Side-chain replacements in an antibody Fv directed at the quinol monooxygenase YgiN

The site considered here on the bacterial quinol monooxygenase YgiN poses a mixed chemical problem. It spans helices, a strand and a loop, with nonpolar side chains lying among charged ones and exposed backbone groups. A binder has to cover the nonpolar surface while giving partners to the polar groups that it shields from water. Every structure and binding outcome below is computed, and none comes from measurement.

Target sequence: MIKVIAKSFPKEGKVENILELSKELVKETLKENGCIKYEMYQDIKDPNVLIMIEEWETIEDLNSHMASEHFKRIVPKIGEYREKDSEISVCKKLI

Starting Fv: VH: QVQLQQSGPELVRPGVSVKISCKGSGYTFKDYYMHWVKQSHAESLEWIGVIDPEYLTKNYNQKFKDKATMTVDISSSTAYLELARLTSEDSAIYYCARSPSELYPMDYWGQGTLVTVSS VL: DIVMTQTPKFLLVSAGDKVTITCKASQSGNNLYTWYQQKPGQSPKLLIYYVFVQYTGVPDRFTGSGYGTDFTFTISTVQAEDLAVYFCQQTSDSGNTFGGGTKVEIK

The two are predicted to dock like this:
Amino acid sequence: MIKVIAKSFPKEGKVENILELSKELVKETLKENGCIKYEMYQDIKDPNVLIMIEEWETIEDLNSHMASEHFKRIVPKIGEYREKDSEISVCKKLI
Amino acid sequence: QVQLQQSGPELVRPGVSVKISCKGSGYTFKDYYMHWVKQSHAESLEWIGVIDPEYLTKNYNQKFKDKATMTVDISSSTAYLELARLTSEDSAIYYCARSPSELYPMDYWGQGTLVTVSS
Amino acid sequence: DIVMTQTPKFLLVSAGDKVTITCKASQSGNNLYTWYQQKPGQSPKLLIYYVFVQYTGVPDRFTGSGYGTDFTFTISTVQAEDLAVYFCQQTSDSGNTFGGGTKVEIK
Repeated sequence: MIKVIAKSFPKEGKVENILELSKELVKETLKENGCIKYEMYQDIKDPNVLIMIEEWETIEDLNSHMASEHFKRIVPKIGEYREKDSEISVCKKLI
Repeated sequence: QVQLQQSGPELVRPGVSVKISCKGSGYTFKDYYMHWVKQSHAESLEWIGVIDPEYLTKNYNQKFKDKATMTVDISSSTAYLELARLTSEDSAIYYCARSPSELYPMDYWGQGTLVTVSS
Repeated sequence: DIVMTQTPKFLLVSAGDKVTITCKASQSGNNLYTWYQQKPGQSPKLLIYYVFVQYTGVPDRFTGSGYGTDFTFTISTVQAEDLAVYFCQQTSDSGNTFGGGTKVEIK
């Protein structure tokens, strides 16, 4: 099992733009083989911090996700609304 | 077998432009990102940028934004790097390299194209 | 802008030795780290990505580890064919940044 924690930092006033694009990304990603979890959260203290929490059966499933049509089409569009680079952690499960 | 075949060496004068090609074979060209990397000497790699052949999205290293232009021709499975207004500092080996996504590393590299800018 | 500081720049070792190469990023926040091998006259080859994941077909002696801003590449038992320059790379939304390289020579 692979866990991914991806923080993104929207430009001021652009959270909703990212959320709209993310709805389709989440919908299509949940159809993928090996996708266990794919959910977007907002930091309670800082509404300009969005967090995608992902779980994948294998690293190969994660790699296939990042090569998917919906990822390659949608993620660059989301990138236009980011203030700075995302913070991404790819983790293995220990416990 | 995945292969990236680059065009041959270029010897050019300062001030002209050069266009390097990179033909991909053994995979579906439009499904993979194409990166360009400059190697000025054995211990100096610099990322120039990346292009998605399918959606034509581009991301340039800011250092190269006024120097380099990336394009693709899907029908011939070929990526291009154009370098403008060459100086001696542009003399290097230039690599193409593919990746499945912008955040995945470069899994296959071309053989490199030597560009020499003579005075 | 992320600066990658790779050390050492040069290693002269004997076959069977352990090789350790370190990269330090100027900023924290992700673990999208890659290690490449470039043998003389060849293009770079992918060895390790996402800090610790071995690329397909990479021998077990090549490993990666690290967290935060400090990342380590190890060759547990170096062999003669491991003579190469090794590069780390950090990937972010804004692009890719390479370390300065480490030349490994076998005496």

Residues are numbered sequentially along each chain, not by an antibody convention. Binder residues are marked VH or VL, and unmarked residues belong to the target. Each mutant is built on the best design so far, called the working design, and is compared with it. The starting Fv is the first working design.

The first mutant combines VH Asp52Gln with VL Tyr50Met. VH Asp52, in CDR-H2, forms a salt bridge with Lys72, and VL Tyr50, in CDR-L2, rests against Ile59, Met66 and Val90. The predicted effect of the pair on binding is neutral, and neither replacement is kept. The glutamine only grazes Lys72, while the methionine contacts Ile59, Leu62 and Val90. A flexible nonpolar chain can apparently stand in for the ring, although opposing effects of the two replacements could be cancelling.

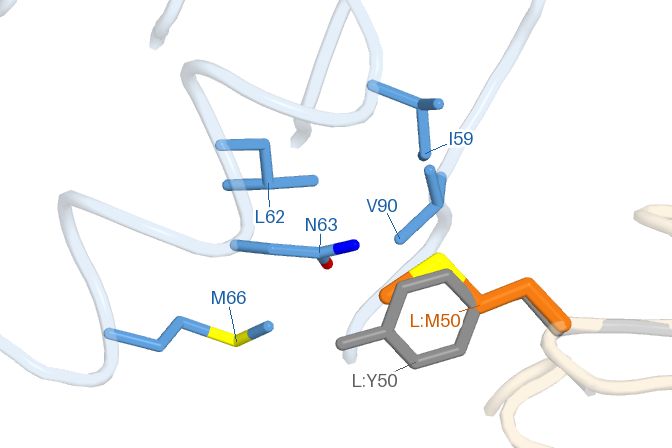
VL Tyr50Met is shown near Ile59, Leu62, Met66 and Val90, with the old side chain gray, the new one orange and target residues blue. Throughout, dashed lines are the polar contacts of just the one model drawn; the description keeps to bonds found in a majority of the models.

VH Leu103Phe enlarges a CDR-H3 residue that makes only glancing contact with Ile88. Our model suggests that it does not appreciably affect recognition of the target, so the leucine stays. The ring reaches Met66, Phe71 and Ile88, and VL Tyr49 gains contact with Ile59. However, VL Tyr49 loses its hydrogen bond to Asn63, VL Tyr50 leaves Met66, and VL Ser92 no longer packs against Asp85. The gains and losses may offset each other.

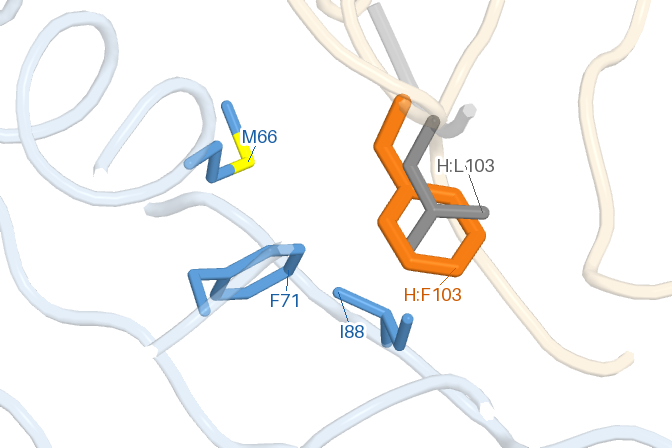
VH Leu103Phe is shown with Met66, Phe71 and Ile88.

In CDR-L3, VL Ser94Arg replaces a serine that hydrogen-bonds to Asp85 through both backbone and side chain. Carrying it, the binder is essentially unchanged in predicted binding, and the working design stands. The arginine lies against Asp85 and forms a salt bridge with it, which seems to be worth about as much as the hydrogen bonds it displaces.

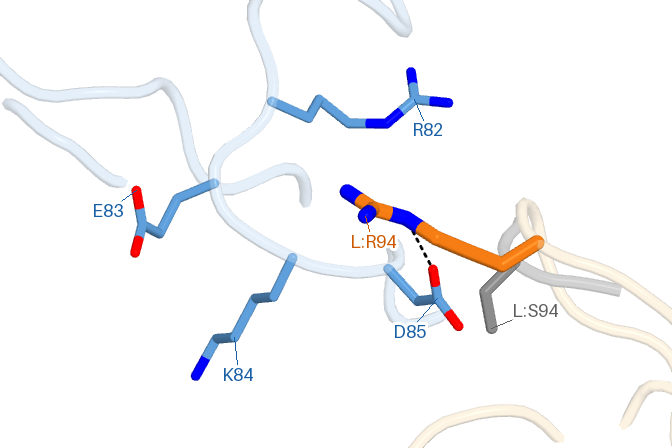
VL Ser94Arg is shown beside the target segment from Arg82 to Asp85.

VH Leu103Ile puts a beta-branched isomer in place of the leucine that grazes Ile88. Its computed effect on binding is neutral, and it is not adopted. The isoleucine contacts Met66 and Ile88, VH Asp52 packs against Lys72, and the VL contacts shift as they do with phenylalanine. This position appears to accept several nonpolar shapes without a clear preference.

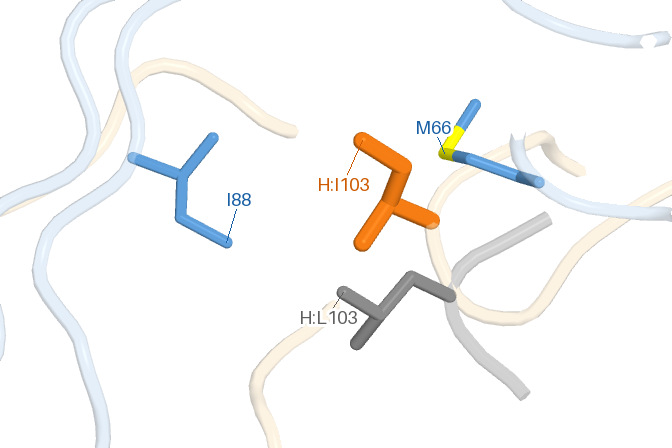
VH Leu103Ile is shown with Met66 and Ile88.

VL Tyr50Ser removes the ring that covers Ile59, Met66 and Val90. Our model suggests that this hinders recognition of the target, and the tyrosine is retained. The mutant has no reliably predicted binding arrangement, so its contacts cannot be described. Given the earlier tolerance of methionine, the position probably needs enough nonpolar bulk to cover this patch, which serine lacks.

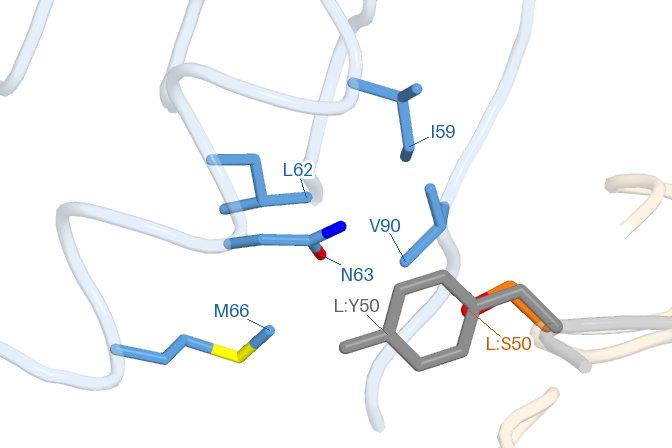
VL Tyr50Ser is shown with Ile59, Leu62, Met66 and Val90.

VL Gly29Pro alters a CDR-L1 residue whose backbone hydrogen-bonds to that of Ile88. With this replacement, modelled binding is about the same as in the working design, which is kept. The proline makes backbone hydrogen bonds with Glu87 and Ile88, while VL Tyr49 loses its bond to Asn63 and VL Tyr50 its contact with Met66. The loop evidently accommodates the more rigid residue, with no net benefit.

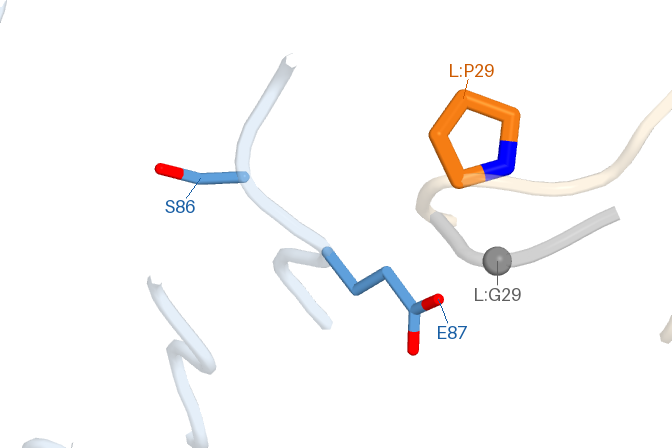
VL Gly29Pro is shown next to Ser86 and Glu87.

The next mutant pairs VH Tyr104Arg with VL Val53Gly. The CDR-H3 tyrosine lies against Asn63, and the CDR-L2 valine against Ile59. The predicted effect on binding is negative, and both are discarded. The complex cannot be modelled with confidence. Exchanging a ring for a charged chain and stripping cover from Ile59 could each be costly, and this mutant does not separate them.

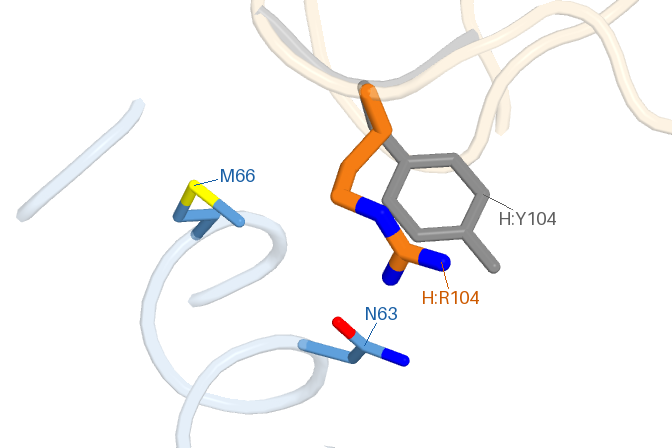
VH Tyr104Arg is shown with Asn63 and Met66.

VH Thr57Met is tested together with VL Asn31Tyr. The threonine, in CDR-H2, has no consistent target contact. The asparagine, in CDR-L1, pairs its backbone with Ile88, lies against Ser89 and hydrogen-bonds to the backbone of Val90. Our model suggests that the combination weakens recognition, and it is not carried forward. No dependable arrangement of the complex emerges. Disturbed bonding to the target strand is a plausible cause, but the VH replacement cannot be excluded.

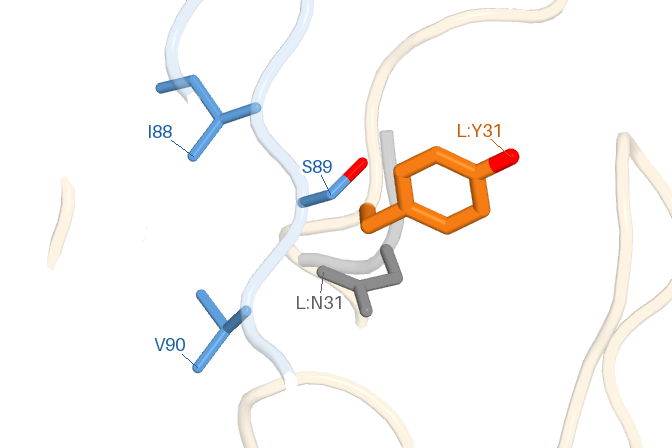
VL Asn31Tyr is shown along Ile88, Ser89 and Val90.

VH Pro100Leu and VL Phe52Trp change two residues in marginal contact, the CDR-H3 proline with Met66, Ala67 and Lys72, and the CDR-L2 phenylalanine with Val90 and Lys92. Carrying both, the binder is greatly improved in predicted binding and becomes the working design. The leucine packs against Asn63 and Ala67, and the tryptophan against Lys92. VH Leu103 also gains the contact with Met66 that VL Tyr50 gives up. The larger side chains probably fill loosely covered space, and an indole suits the aliphatic stem of a lysine, but the share due to each replacement is unknown.

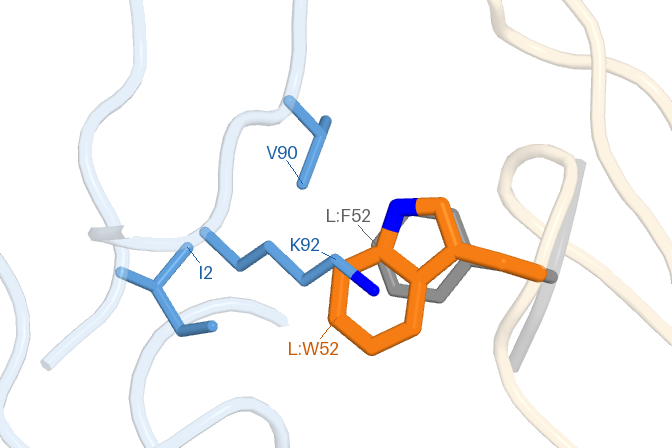
VL Phe52Trp is shown with Ile2, Val90 and Lys92.

VH Glu102Trp replaces a CDR-H3 residue that has no persistent contact with the target. The modelled effect on binding is neutral, and the glutamate remains. The tryptophan reaches Val75, but this contact may be too peripheral to matter.

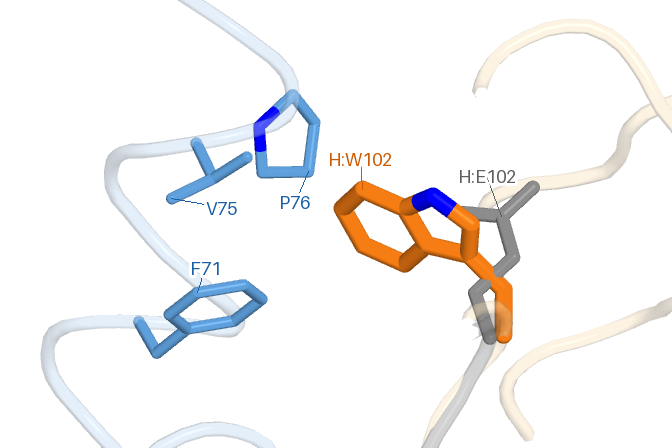
VH Glu102Trp is shown near Phe71, Val75 and Pro76.

Another mutant joins VH Tyr55Phe with VL Asn31Leu. In the working design, this CDR-H2 tyrosine rests on Lys72, and the asparagine contacts Ser89 and Val90 while bonding to the backbones of Ile88 and Val90. Our model suggests that the pair hinders recognition of the target, and neither is retained. The phenylalanine makes no stable contact, and VH Asp52 loses its salt bridge with Lys72. The leucine keeps the Ile88 pairing and the Ser89 contact but loses Val90, whose backbone bonds to VL Trp52 instead. Both losses are consistent with the removal of polar groups, and either could be responsible.

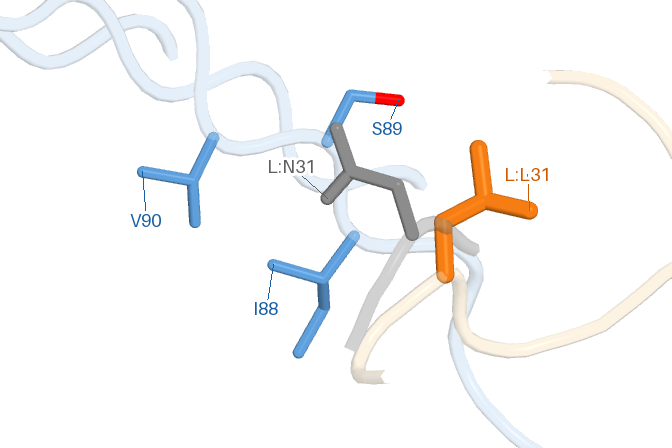
VL Asn31Leu is shown along Ile88, Ser89 and Val90.

VH Tyr104Trp enlarges the ring that lies against Asn63. Relative to the working design, this mutant is severely impaired in predicted binding and is set aside. The indole touches Ile59, Asn63 and Met66, but the hydrogen bonds to Asn63 from VL Tyr49 and VL Tyr50, both present in the working design, disappear. The extra bulk probably crowds these tyrosines and covers the amide without satisfying it, a cost that broader packing does not repay.

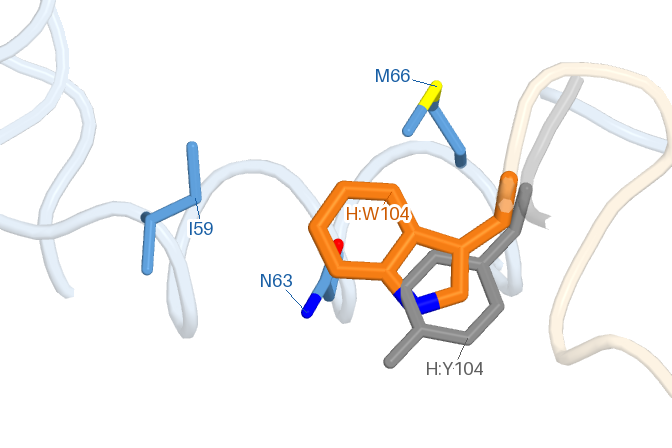
VH Tyr104Trp is shown with Ile59, Asn63 and Met66.

VH Leu100Val shortens the side chain that spans Asn63 and Ala67. The computed effect on binding is negative, so the leucine is kept. Valine reaches only Ala67, VH Leu103 loses Met66, and VL Tyr49 and VL Tyr50 again lose their bonds to Asn63. The reach of leucine, which both valine and the original proline lack, appears to support the neighboring contacts on this helix.

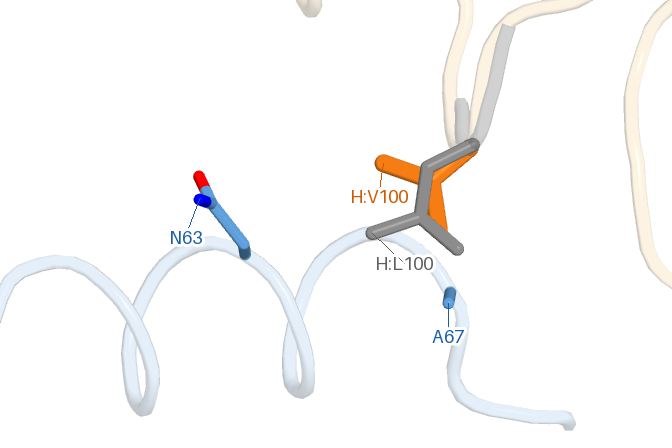
VH Leu100Val is shown with Asn63 and Ala67.

VH Tyr33Leu replaces a CDR-H1 ring that packs against Lys72. Our model suggests that recognition of the target suffers, and the working design stands. The leucine scarcely reaches the lysine. The backbone of VH Asp31 gains a hydrogen bond to Lys72, but VH Asp52 and VH Glu54 both lose their salt bridges with it. The ring may hold the flexible lysine where these carboxylates can engage it.

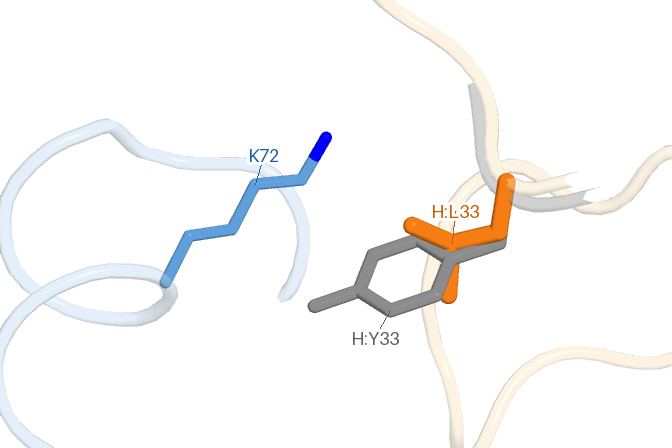
VH Tyr33Leu is shown with Lys72.

VL Val53Tyr is combined with VL Ser92Asp. The valine contacts Ile59, and the serine, in CDR-L3, hydrogen-bonds to Asp85. Carrying the pair, the binder is impaired in predicted binding, and both replacements are dropped. The tyrosine keeps the Ile59 contact and adds a hydrogen bond to Glu60. The aspartate, however, places a negative charge beside Asp85 where there was a hydrogen bond, and VL Ser94 loses its backbone bond to that residue. Charge repulsion is the likelier cause, though neither replacement is tested alone.

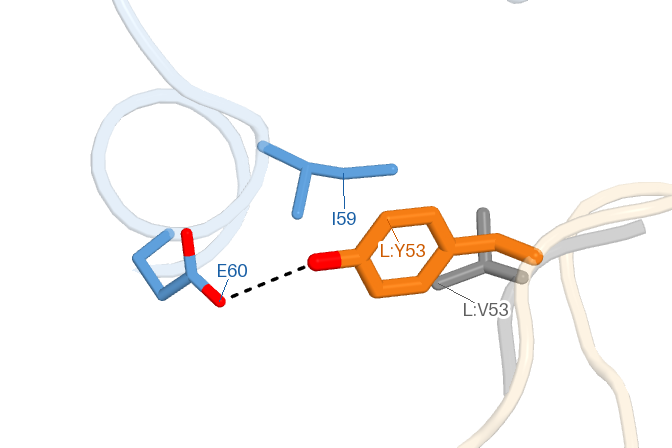
VL Val53Tyr is shown with Ile59 and Glu60.

VL Asn30Ser shortens a CDR-L1 residue that lies against Glu87 and Ile88. The predicted effect on binding is positive, and this mutant becomes the working design. The serine keeps contact with Ile88 and hydrogen-bonds to the backbones of Ser86 and Ile88. Its short side chain probably lets the loop meet backbone groups that the asparagine leaves unpaired.

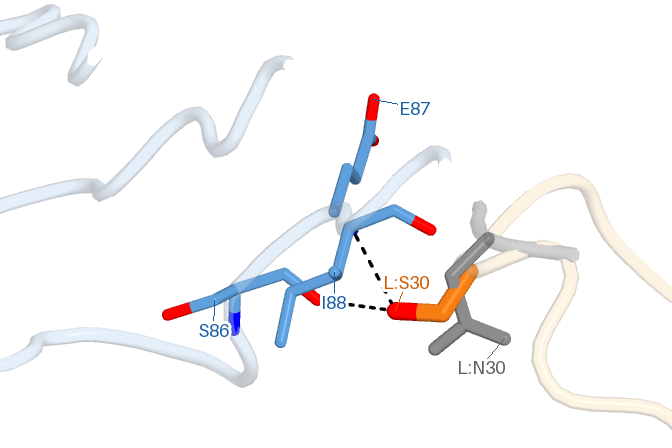
VL Asn30Ser is shown with Ser86, Glu87 and Ile88.

The best design overall carries VH Pro100Leu, VL Phe52Trp and VL Asn30Ser. It is predicted to bind far better than the starting Fv, with moderate confidence in the modelled interface.

Final Fv: VH: QVQLQQSGPELVRPGVSVKISCKGSGYTFKDYYMHWVKQSHAESLEWIGVIDPEYLTKNYNQKFKDKATMTVDISSSTAYLELARLTSEDSAIYYCARSLSELYPMDYWGQGTLVTVSS VL: DIVMTQTPKFLLVSAGDKVTITCKASQSGSNLYTWYQQKPGQSPKLLIYYVWVQYTGVPDRFTGSGYGTDFTFTISTVQAEDLAVYFCQQTSDSGNTFGGGTKVEIK

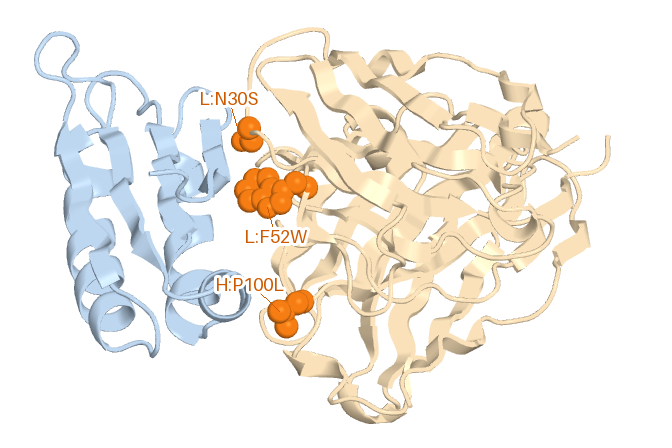
The whole final complex is shown with the target pale blue, the binder pale orange and the side chains that differ from the start as orange spheres.

On the helical part of this site, the predictions favor well-fitted packing that preserves polar contacts. Leucine at VH 100 spans Asn63 and Ala67, and tyrosine at VH 104 leaves Asn63 free to bond with VL Tyr49 and VL Tyr50. VL 50 calls for a sizeable nonpolar side chain over Ile59 and Val90. Lys72 is best served by the ring of VH Tyr33, accompanied by VH Tyr55 and the carboxylates at VH 52 and 54. Tryptophan at VL 52 covers Lys92, although its benefit is seen only together with VH Leu100.

Along the strand and adjoining loop, the predictions favor small polar residues: serine at VL 30 and, on less direct evidence, asparagine at VL 31 for the target backbone and serine at VL 92 for Asp85. They disfavor serine at VL 50, valine at VH 100, leucine at VH 33, tryptophan at VH 104 and probably a further acid beside Asp85. The replacements tried at VH 102, VH 103, VL 29 and VL 94 create new contacts without improving predicted binding, so a new contact is best judged together with what it displaces.